# Nanobody substitutions against a cupin type-2 domain-containing protein

The target is a cupin type-2 domain-containing protein from Actinomycetota.

Target sequence: MQVLSSAGRFAPPDPGEGRRYTEELRVPDLSVGTYCIPVGGEDTQSPHTEDEVYVVAAGRARLTAESGTVDVGPGSVVFVPAGEEHRFTDITEDLTVLVFFGPAEYTRRDA

Starting nanobody, numbered sequentially rather than by an antibody scheme: EVQLVESGGGLVQPGGSLRLSCAASRNRLSYYNMYWVRQAPGKGLEWVSEIYPSGGFTKYPDSVKGRFTISRDNAKNTLYLQMNSLRPEDTAVYYCAASQGDMGRPTLSDFDYRGQGTLVTVSS

Co-folded model of the target and the binder:
Amino acid sequence: MQVLSSAGRFAPPDPGEGRRYTEELRVPDLSVGTYCIPVGGEDTQSPHTEDEVYVVAAGRARLTAESGTVDVGPGSVVFVPAGEEHRFTDITEDLTVLVFFGPAEYTRRDA
Amino acid sequence: EVQLVESGGGLVQPGGSLRLSCAASRNRLSYYNMYWVRQAPGKGLEWVSEIYPSGGFTKYPDSVKGRFTISRDNAKNTLYLQMNSLRPEDTAVYYCAASQGDMGRPTLSDFDYRGQGTLVTVSS
């Protein structure tokens, strides 16, 4: 058993950055990270080669994707299949998102 | 799959300027963090510039800061690199690229190209 004590906690981006991503766990079948986007920041991700689940720990925004747009806030859980274009937009409160990839991020890109 | 085509390279004298363009044919660039990278003869890739999807953030290494300007026009689905005060060491093949599936900041080894690149030669 491993406790990810820093996961799901807001950390501000470095100066000149609009977001911060920190990977807290990587095993073959799963990776877990924390994605932080403050108000005035911007989501820089691109479509992933793995399926992913977002869990919003704090903040408010929209998630805009090919399949539609939804409002997200604390407790929101969103599945995004591999390859779907999506982006967090309209961040109205500093956003903290747990990101789960299955399998681990980049596994299908590198296979 | 991201498909990108670079253009605007050529021969230029030191101190000159060039503007590179990058067009996407299959993807909406407004969903992508975009980059310029270059490869000088006999050398590895070097990151040259980064621009966030809306254009709100741009970044440059010290080697080009103040001389190069990245920009984008999402309505035209096009990325640009304005290169001023060119030097012989800027001679390289220039590629536009999007990172694929990178939640963190990509390293050069994670970088994914989609075009053949455009050659810039800076020579007297």
């Amino acid at each position: 058993m491993q406790v990810l004590s820093s996961a799901g906690r807001f950390a501000p981006p470095d100066p000149g950055e609009g977001r911060r991503y920190t990977e807290e766990l990587r095993v073959p079948d799963l990776s877990v990270g924390t994605y932080c986007i403050p108000v005035g920041g911007e989501d820089t991700q691109s479509p992933h080669t793995e399926d992913e689940v977002y869990v919003v720990a704090a903040g408010r925004a929209r998630l805009t994707a090919e399949s539609g747009t939804v409002d997200v806030g604390p407790g929101s859980v969103v599945f995004v299949p591999a390859g779907e274009e999506h982006r967090f937009t309209d961040i109205t409160e500093d956003l903290t998102v747990l990101v789960f990839f299955g399998p681990a991020e980049y596994t299908r890109r590198d296979a | 799959e991201v498909q990108l085509v670079e253009s605007g390279g050529g021969l230029v004298q030191p101190g000159g300027s060039l503007r590179l363009s990058c067009a996407a044919s299959r993807n909406r660039l407004s969903y992508y963090n975009m980059y310029w990278v270059r490869q000088a003869p006999g050398k590895g890739l070097e990151w040259v510039s980064e621009i966030y999807p809306s254009g709100g953030f741009t970044k440059y290494p010290d080697s080009v800061k103040g001389r190069f300007t990245i920009s984008r026009d999402n309505a035209k689905n096009t990325l640009y690199l304005q290169m001023n005060s060119l030097r012989p060491e800027d001679t390289a093949v220039y590629y536009c690229a999007a990172s694929q599936g990178d939640m963190g900041r990509p390293t050069l080894s994670d970088f994914d190209y989609r075009g053949q690149g455009t050659l810039v030669t800076v020579s007297s």

All structures and outcomes here are computed predictions, and none has been checked by experiment.

## 1. D102G

Following D102G, the binder is predicted to bind about as tightly as the starting design, which stays in place. In CDR3, Asp102 rests against target Tyr106 and hydrogen-bonds to it, but also lies near the like charge of target Glu105. Glycine only grazes this surface. Losing a useful contact and relieving a repulsion may roughly cancel.

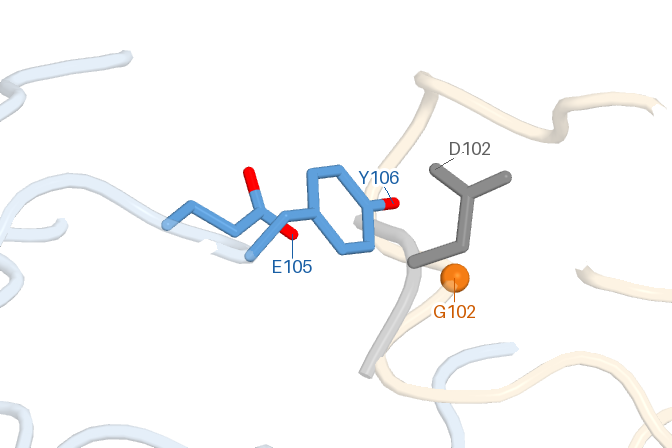
D102G is shown with the old side chain in gray, the new residue in orange, and target Glu105 and Tyr106 in blue. Each close-up shows one of several predicted models, with close polar atoms joined by dashes; the description keeps to bonds found in a majority of the models.

## 2. M103Y

M103Y seems to hurt predicted binding, so the starting design is retained. Met103 of CDR3 nestles among target Tyr21, Tyr35, Gln45, His48, Val99, Phe101 and Glu105. A flexible, nonpolar side chain plausibly suits this aromatic-rich pocket better than a rigid ring does. The mutant cannot be placed reliably on the target, however, so the tyrosine's contacts are unknown.

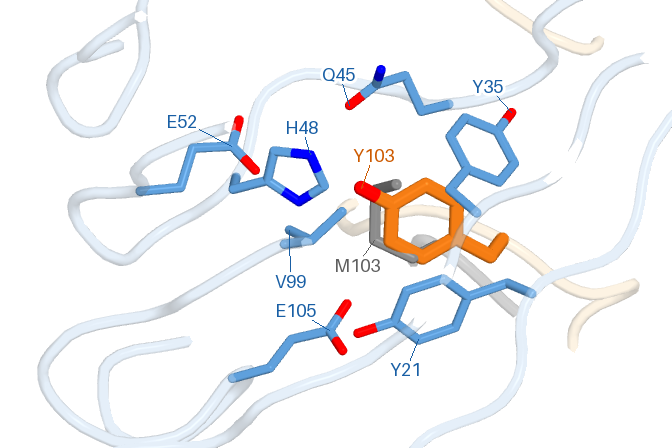
M103Y is shown among target Tyr21, Tyr35, Gln45, His48, Glu52, Val99 and Glu105.

## 3. D102G and D112Q

With D102G and D112Q present, the binder's hold is expected to stay about the same, and the pair is not kept. Gly102 again gives up the hydrogen bond to target Tyr106 while removing the charge near Glu105. Binder Asp112 has no lasting contact, and Gln112 only brushes target Arg109 and Asp110. Elsewhere, binder Arg28 gains a backbone hydrogen bond to target Glu85, while binder Gln100 loses its bond to Arg109.

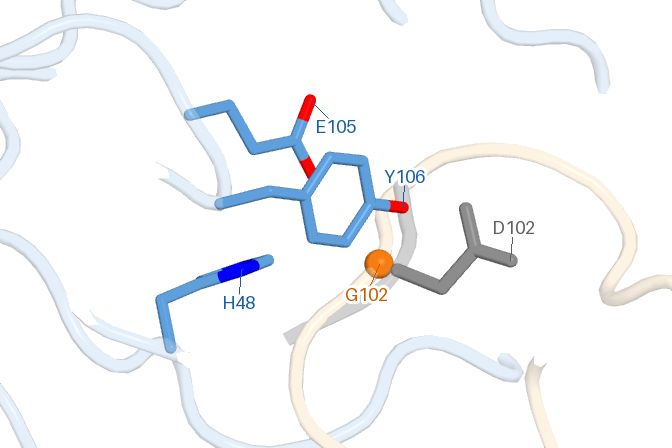
D102G is shown beside target His48, Glu105 and Tyr106.

## 4. F57T and S99P

Following F57T and S99P, the binder is predicted to bind more tightly and becomes the best design so far. In CDR2, Phe57 lies against target Glu17, Gly18 and Gly41, whereas Thr57 has no regular partner. In CDR3, Pro99 keeps serine's backbone hydrogen bond to target Ser46 and may stiffen the loop.

Binder Tyr52 loses some contact with target Glu17 and Gly18, but CDR1 engages further: Asn27 bonds to target Glu85, and Tyr31 reaches target Thr64 and Ala65. Neither substitution can be credited alone.

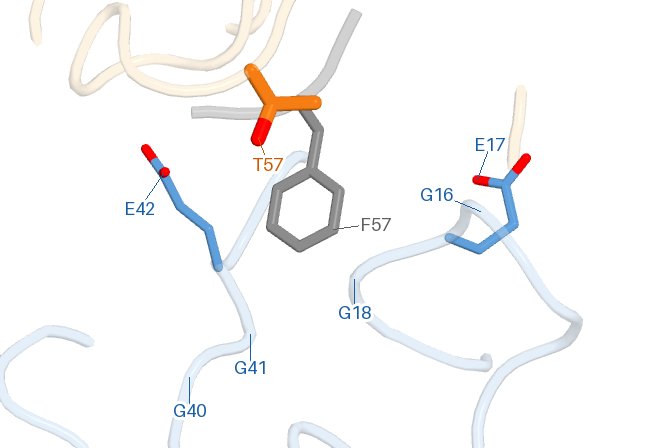
F57T is shown near target Gly16, Glu17, Gly18, Gly40, Gly41 and Glu42.

## 5. D102G, R105Q and D112Q

Together, D102G, R105Q and D112Q seem to help binding in the model, and all three CDR3 substitutions are carried forward. Gly102 sheds aspartate's hydrogen bonds to target Ser46, His48 and Tyr106, along with the repulsion from Glu105. Binder residue 105 exchanges a salt bridge with target Glu17 for a hydrogen bond, and residue 112 remains without a stable contact. The neutral result of mutant 3 hints that R105Q matters, but the background has since changed, so its effect is not isolated.

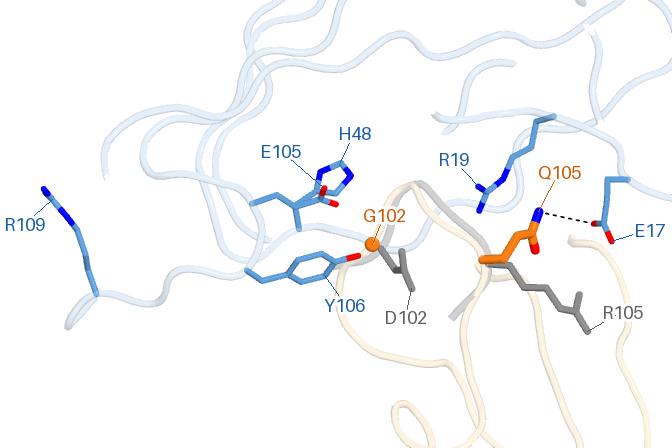
D102G and R105Q are shown with target Glu17, Arg19, His48, Glu105, Tyr106 and Arg109.

## 6. N27F and P53Y

With N27F and P53Y present, the predicted hold loosens greatly, and both are dropped. Phe27 in CDR1 cannot make asparagine's side-chain hydrogen bond to target Glu85. Pro53 in CDR2 fits against target Glu42 and Arg87, while Tyr53 meets only Arg87. Binder Tyr31 also changes partners, leaving target Ala65 and His86 for Pro47 and Glu66. A bulky residue 53 may displace the neighboring loop, although either substitution could be responsible.

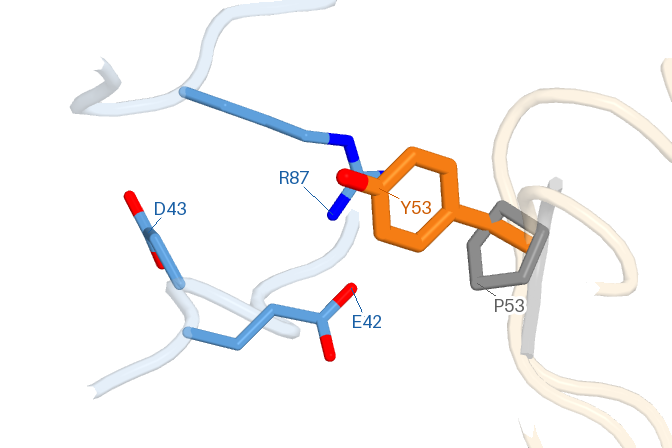
P53Y is shown with target Glu42, Asp43 and Arg87, with the old binder laid onto the new pose.

## 7. S30E

Following S30E, the binder is expected to bind about as tightly as the best design so far, which is retained. Ser30 in CDR1 hydrogen-bonds through its backbone to target Arg87. Glu30 only skims that arginine and forms no salt bridge despite the opposite charge, suggesting that this side chain contributes little.

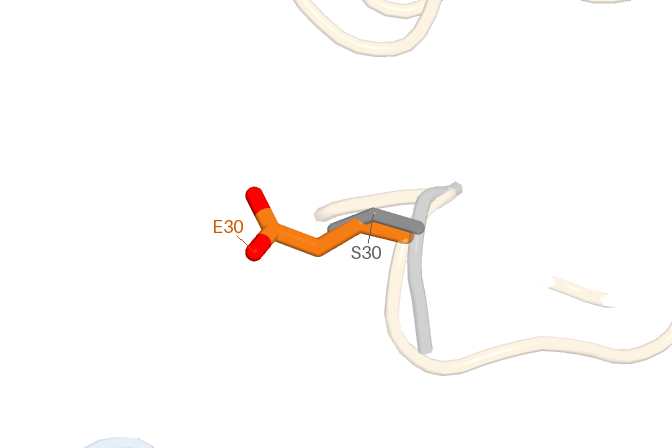
S30E is shown with no target residue close enough to be drawn.

## 8. Q100Y and G102T

Q100Y with G102T seems not to matter for predicted binding, and neither is kept. In CDR3, Tyr100 preserves glutamine's contact with target Thr49, leans on Arg109 and bonds to it through the backbone. Where Gly102 makes only glancing contact, Thr102 hydrogen-bonds to target Ser46 and Tyr106. The added contacts bring no clear benefit, perhaps because the polar groups must give up water to make them.

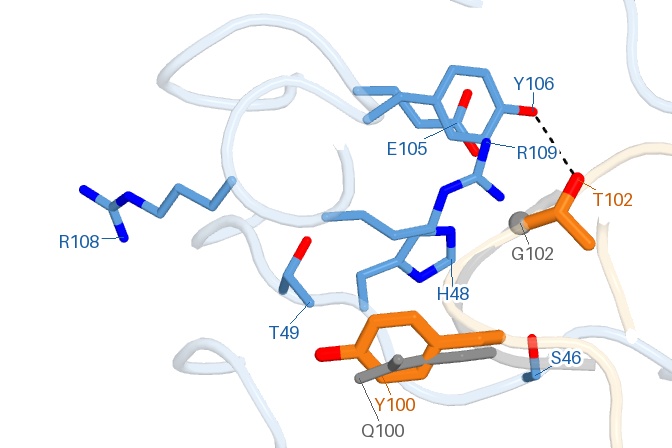
G102T and Q100Y are shown with target Ser46, His48, Thr49, Glu105, Tyr106, Arg108 and Arg109.

## 9. M103Y

When M103Y is placed in the best design so far, the computed hold loosens, so methionine stays. This time the tyrosine has a defined position. It keeps methionine's pocket contacts and the backbone bonds to target Arg19 and Glu105, and adds hydrogen bonds to target Gln45, His48, Glu52 and Tyr54. The contacts alone do not explain the loss. Fitting a larger ring and burying its hydroxyl may cost more than those bonds return, which would also fit mutant 2.

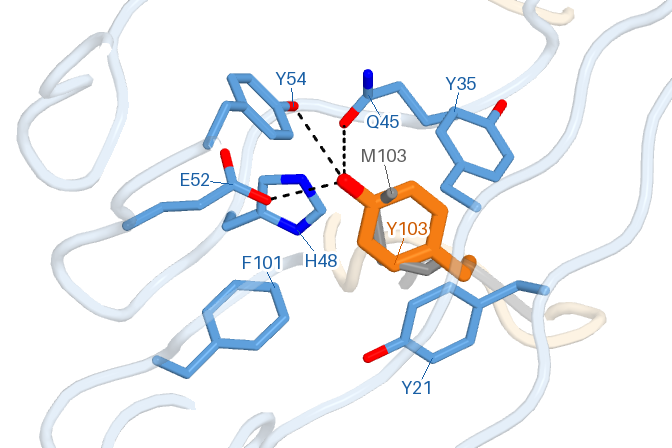
M103Y is shown among target Tyr21, Tyr35, Gln45, His48, Glu52, Tyr54 and Phe101.

## 10. F111L

Following F111L, the binder is predicted to bind more tightly, and the substitution is carried forward. Neither phenylalanine nor leucine at this CDR3 position makes sustained contact with the target. Binder Pro99 now rests against target Ser46 instead of hydrogen-bonding to it. Any benefit is presumably indirect, perhaps through the way a smaller side chain lets CDR3 settle.

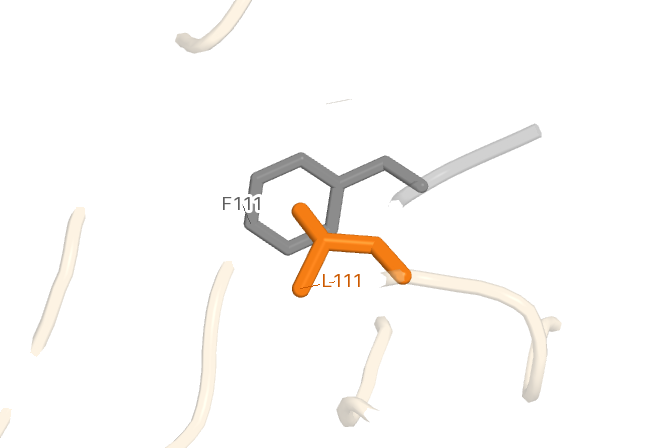
F111L is shown with no target residue near enough to be drawn.

## 11. S30N, P99G and G104A

The combination of S30N, P99G and G104A seems to hurt modelled binding and is set aside. Binder Asn30 keeps the backbone bond to target Arg87. In CDR3, Gly99 replaces proline's packing against target Ser46 with a backbone hydrogen bond, and Ala104 loses glycine's backbone bond to target Arg19. Extra flexibility at 99 or an awkward methyl group at 104 could unsettle the loop around Met103, but this mutant does not separate the effects.

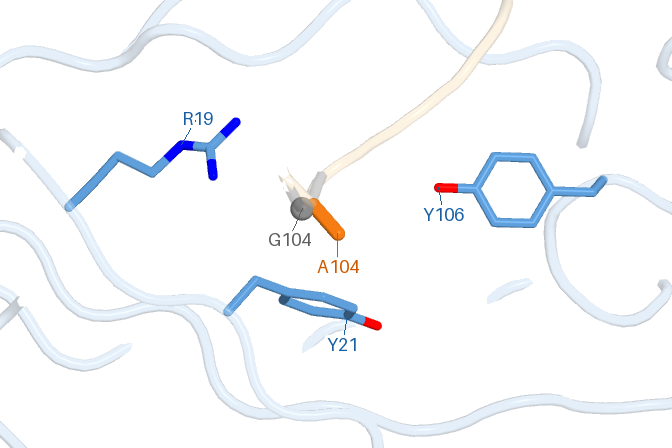
G104A is shown beside target Arg19, Tyr21 and Tyr106.

## 12. Q100K

Provided Q100K is present, the binder's hold is expected to tighten, and this mutant becomes the best design so far. Like glutamine, Lys100 lies along target Thr49 and Arg109, and it adds a backbone hydrogen bond to Arg109. Binder Pro53 also gains contact with target Thr44, and binder Gln112 with Arg109. The lysine forms no salt bridge, so the gain may reflect closer seating of the loops.

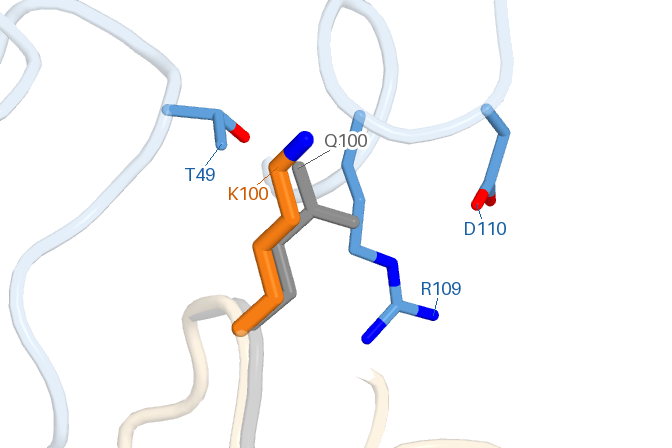
Q100K is shown with target Thr49, Arg109 and Asp110.

## 13. N27D, Y31S and D110L

Following N27D, Y31S and D110L, the binder is predicted to bind far less tightly, and none is kept. Tyr31 in CDR1 spreads across target Thr64, Ala65, Glu85, His86 and Arg87. Ser31 hydrogen-bonds to Glu85 and Arg87 but is too small to cover that patch. Binder Asp27 loses asparagine's faint contact with Glu85, and binder Tyr32 also lets go of that glutamate.

In CDR3, Leu110 trades a salt bridge with target Arg109 for packing against Tyr106 and Arg109. Both the missing ring and the missing charge pair are plausible causes.

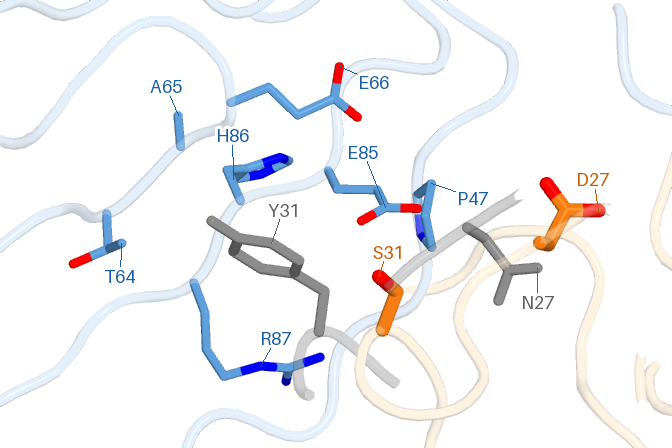
Y31S and N27D are shown with target Pro47, Thr64, Ala65, Glu66, Glu85, His86 and Arg87.

## 14. Y32L

Y32L seems to weaken predicted binding, so tyrosine stays. Tyr32 in CDR1 sits against target Pro47 and Glu85 and hydrogen-bonds to the glutamate. Leucine keeps only the proline contact. Binder Pro53 also leaves target Thr44, and binder Lys100 loses its backbone bond to Arg109. This single substitution suggests that the site favors both a flat nonpolar face and a hydrogen-bond donor.

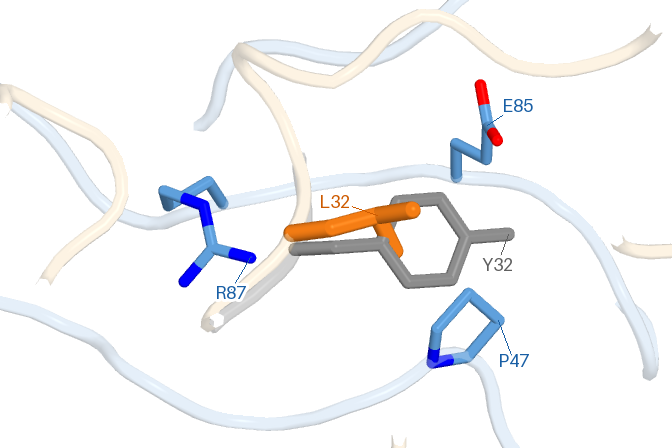
Y32L is shown beside target Pro47, Glu85 and Arg87.

## 15. S30Y and P53W

With S30Y and P53W present, the modelled hold loosens sharply, and the pair is discarded. Binder Tyr30 retains the backbone bond to target Arg87. Trp53 still meets Arg87 and bonds to the backbone of target Asp43, but loses proline's fit against Glu42 and Thr44. Its CDR2 neighbors lose hydrogen bonds too: Tyr52 to target Gly18, and the Ser54 backbone to Glu42. As in mutant 6, a large ring at 53 is suspect, though neither mutant tests it alone.

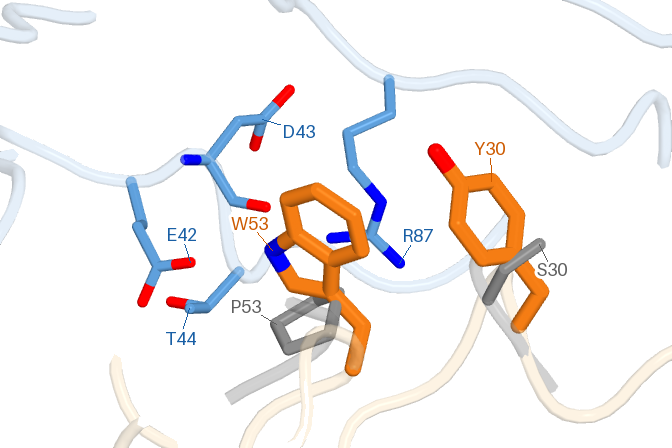
P53W and S30Y are shown with target Glu42, Asp43, Thr44 and Arg87.

## 16. R28K and N33W

Following R28K and N33W in CDR1, the binder is expected to bind less tightly, and neither is carried forward. Lys28 keeps the backbone bond to target Glu85 and adds a salt bridge with Glu66. Trp33 contacts target Thr44, as asparagine does. However, binder Tyr31 comes away from target Thr64 and Ala65, and binder Pro53 from Glu42. Those losses, possibly caused by tryptophan's bulk, may outweigh the new charge pair.

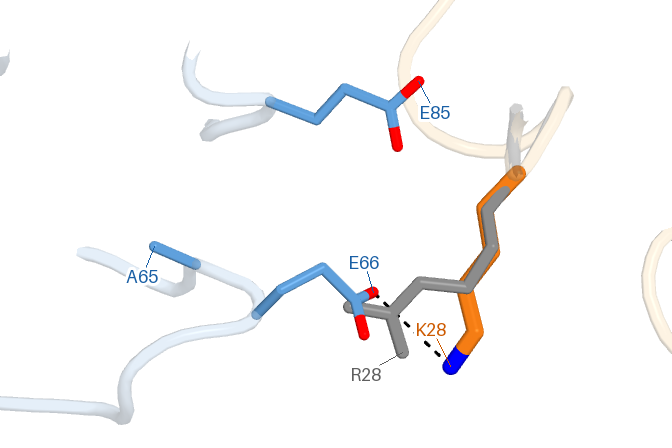
R28K is shown near target Ala65, Glu66 and Glu85.

## 17. G101Y

G101Y seems to hurt predicted binding severely, so glycine stays. Gly101 in CDR3 makes a backbone-to-backbone hydrogen bond with target Pro47. Tyr101 instead lies against target Thr49, Tyr106 and Arg109, and the Pro47 bond passes to binder Gly102. Binder Lys100 loses its Thr49 contact and its backbone bond to Arg109. The loop probably needs glycine's small size here and shifts to accommodate the ring.

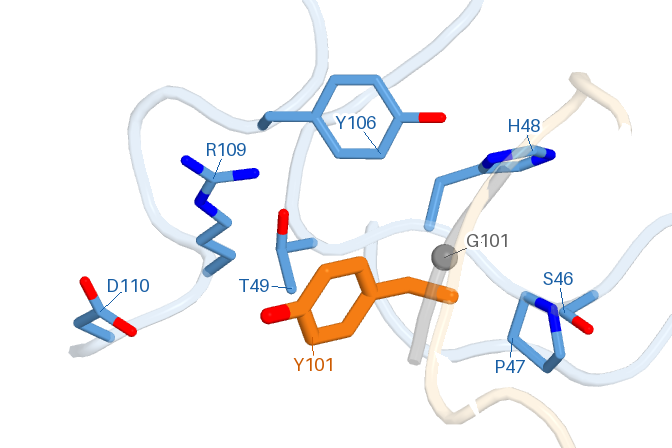
G101Y is shown with target Ser46, Pro47, His48, Thr49, Tyr106, Arg109 and Asp110.

## 18. S54Y and K100Y

With S54Y and K100Y present, the predicted hold becomes much looser, and both are dropped. Beforehand, binder Ser54 hydrogen-bonds to target Glu42 through backbone and side chain, while binder Lys100 lies along target Thr49 and Arg109. The model finds no dependable arrangement for the mutant, so its contacts are uncertain. Tyr100 is tolerated in mutant 8, which points toward S54Y, but there it replaces glutamine in a different background.

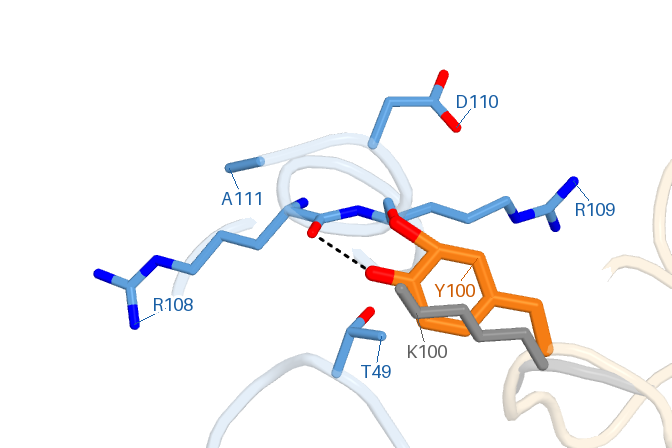
K100Y is shown with target Thr49, Arg108, Arg109, Asp110 and Ala111.

## The overall best design

Mutant 12 is the best overall and is predicted to bind far better than the starting design, with a confidently modelled interface. It carries F57T, S99P, Q100K, D102G, R105Q, F111L and D112Q.

Final sequence: EVQLVESGGGLVQPGGSLRLSCAASRNRLSYYNMYWVRQAPGKGLEWVSEIYPSGGTTKYPDSVKGRFTISRDNAKNTLYLQMNSLRPEDTAVYYCAAPKGGMGQPTLSDLQYRGQGTLVTVSS

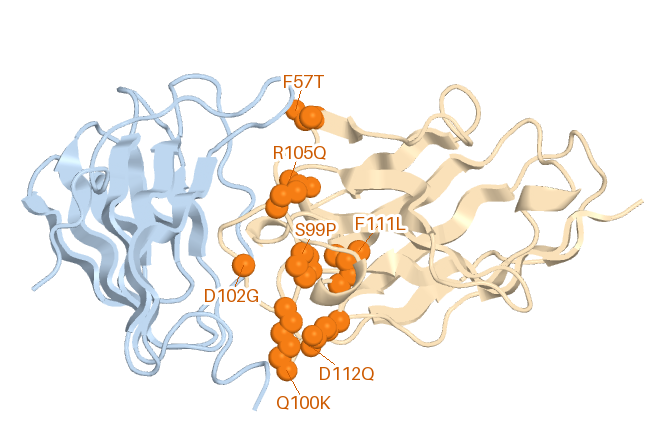
The whole final complex is shown with the target in pale blue, the binder in pale orange, and side chains that differ from the start as orange spheres.

## What this target wants from a binder

In CDR3, the predictions favor a flexible, nonpolar Met103 in the target pocket lined by Tyr21, Tyr35, Val99 and Phe101. Around it, binder Gly101, Gly102 and Gly104 make backbone bonds to target Pro47, Ser46 and Arg19, respectively, although position 102 tolerates other small residues. Binder Lys100 and Asp110 engage target Arg109, and Leu111 appears to help indirectly. Thr57, Pro99, Gln105 and Gln112 are supported only as parts of combinations.

In CDR1, the predictions favor tyrosines: Tyr31 to cover the target surface around Thr64 and His86, and Tyr32 to span target Pro47 and Glu85. In CDR2, they favor compact Pro53 and Ser54 beside target Glu42.

They disfavor tyrosine at binder positions 101 and 103 and leucine at 32. Combined substitutions also argue, less directly, against large rings at 33, 53 and 54 and a small residue at 31. Preserving the fit of the loops generally scores better than adding contacts with bulkier side chains.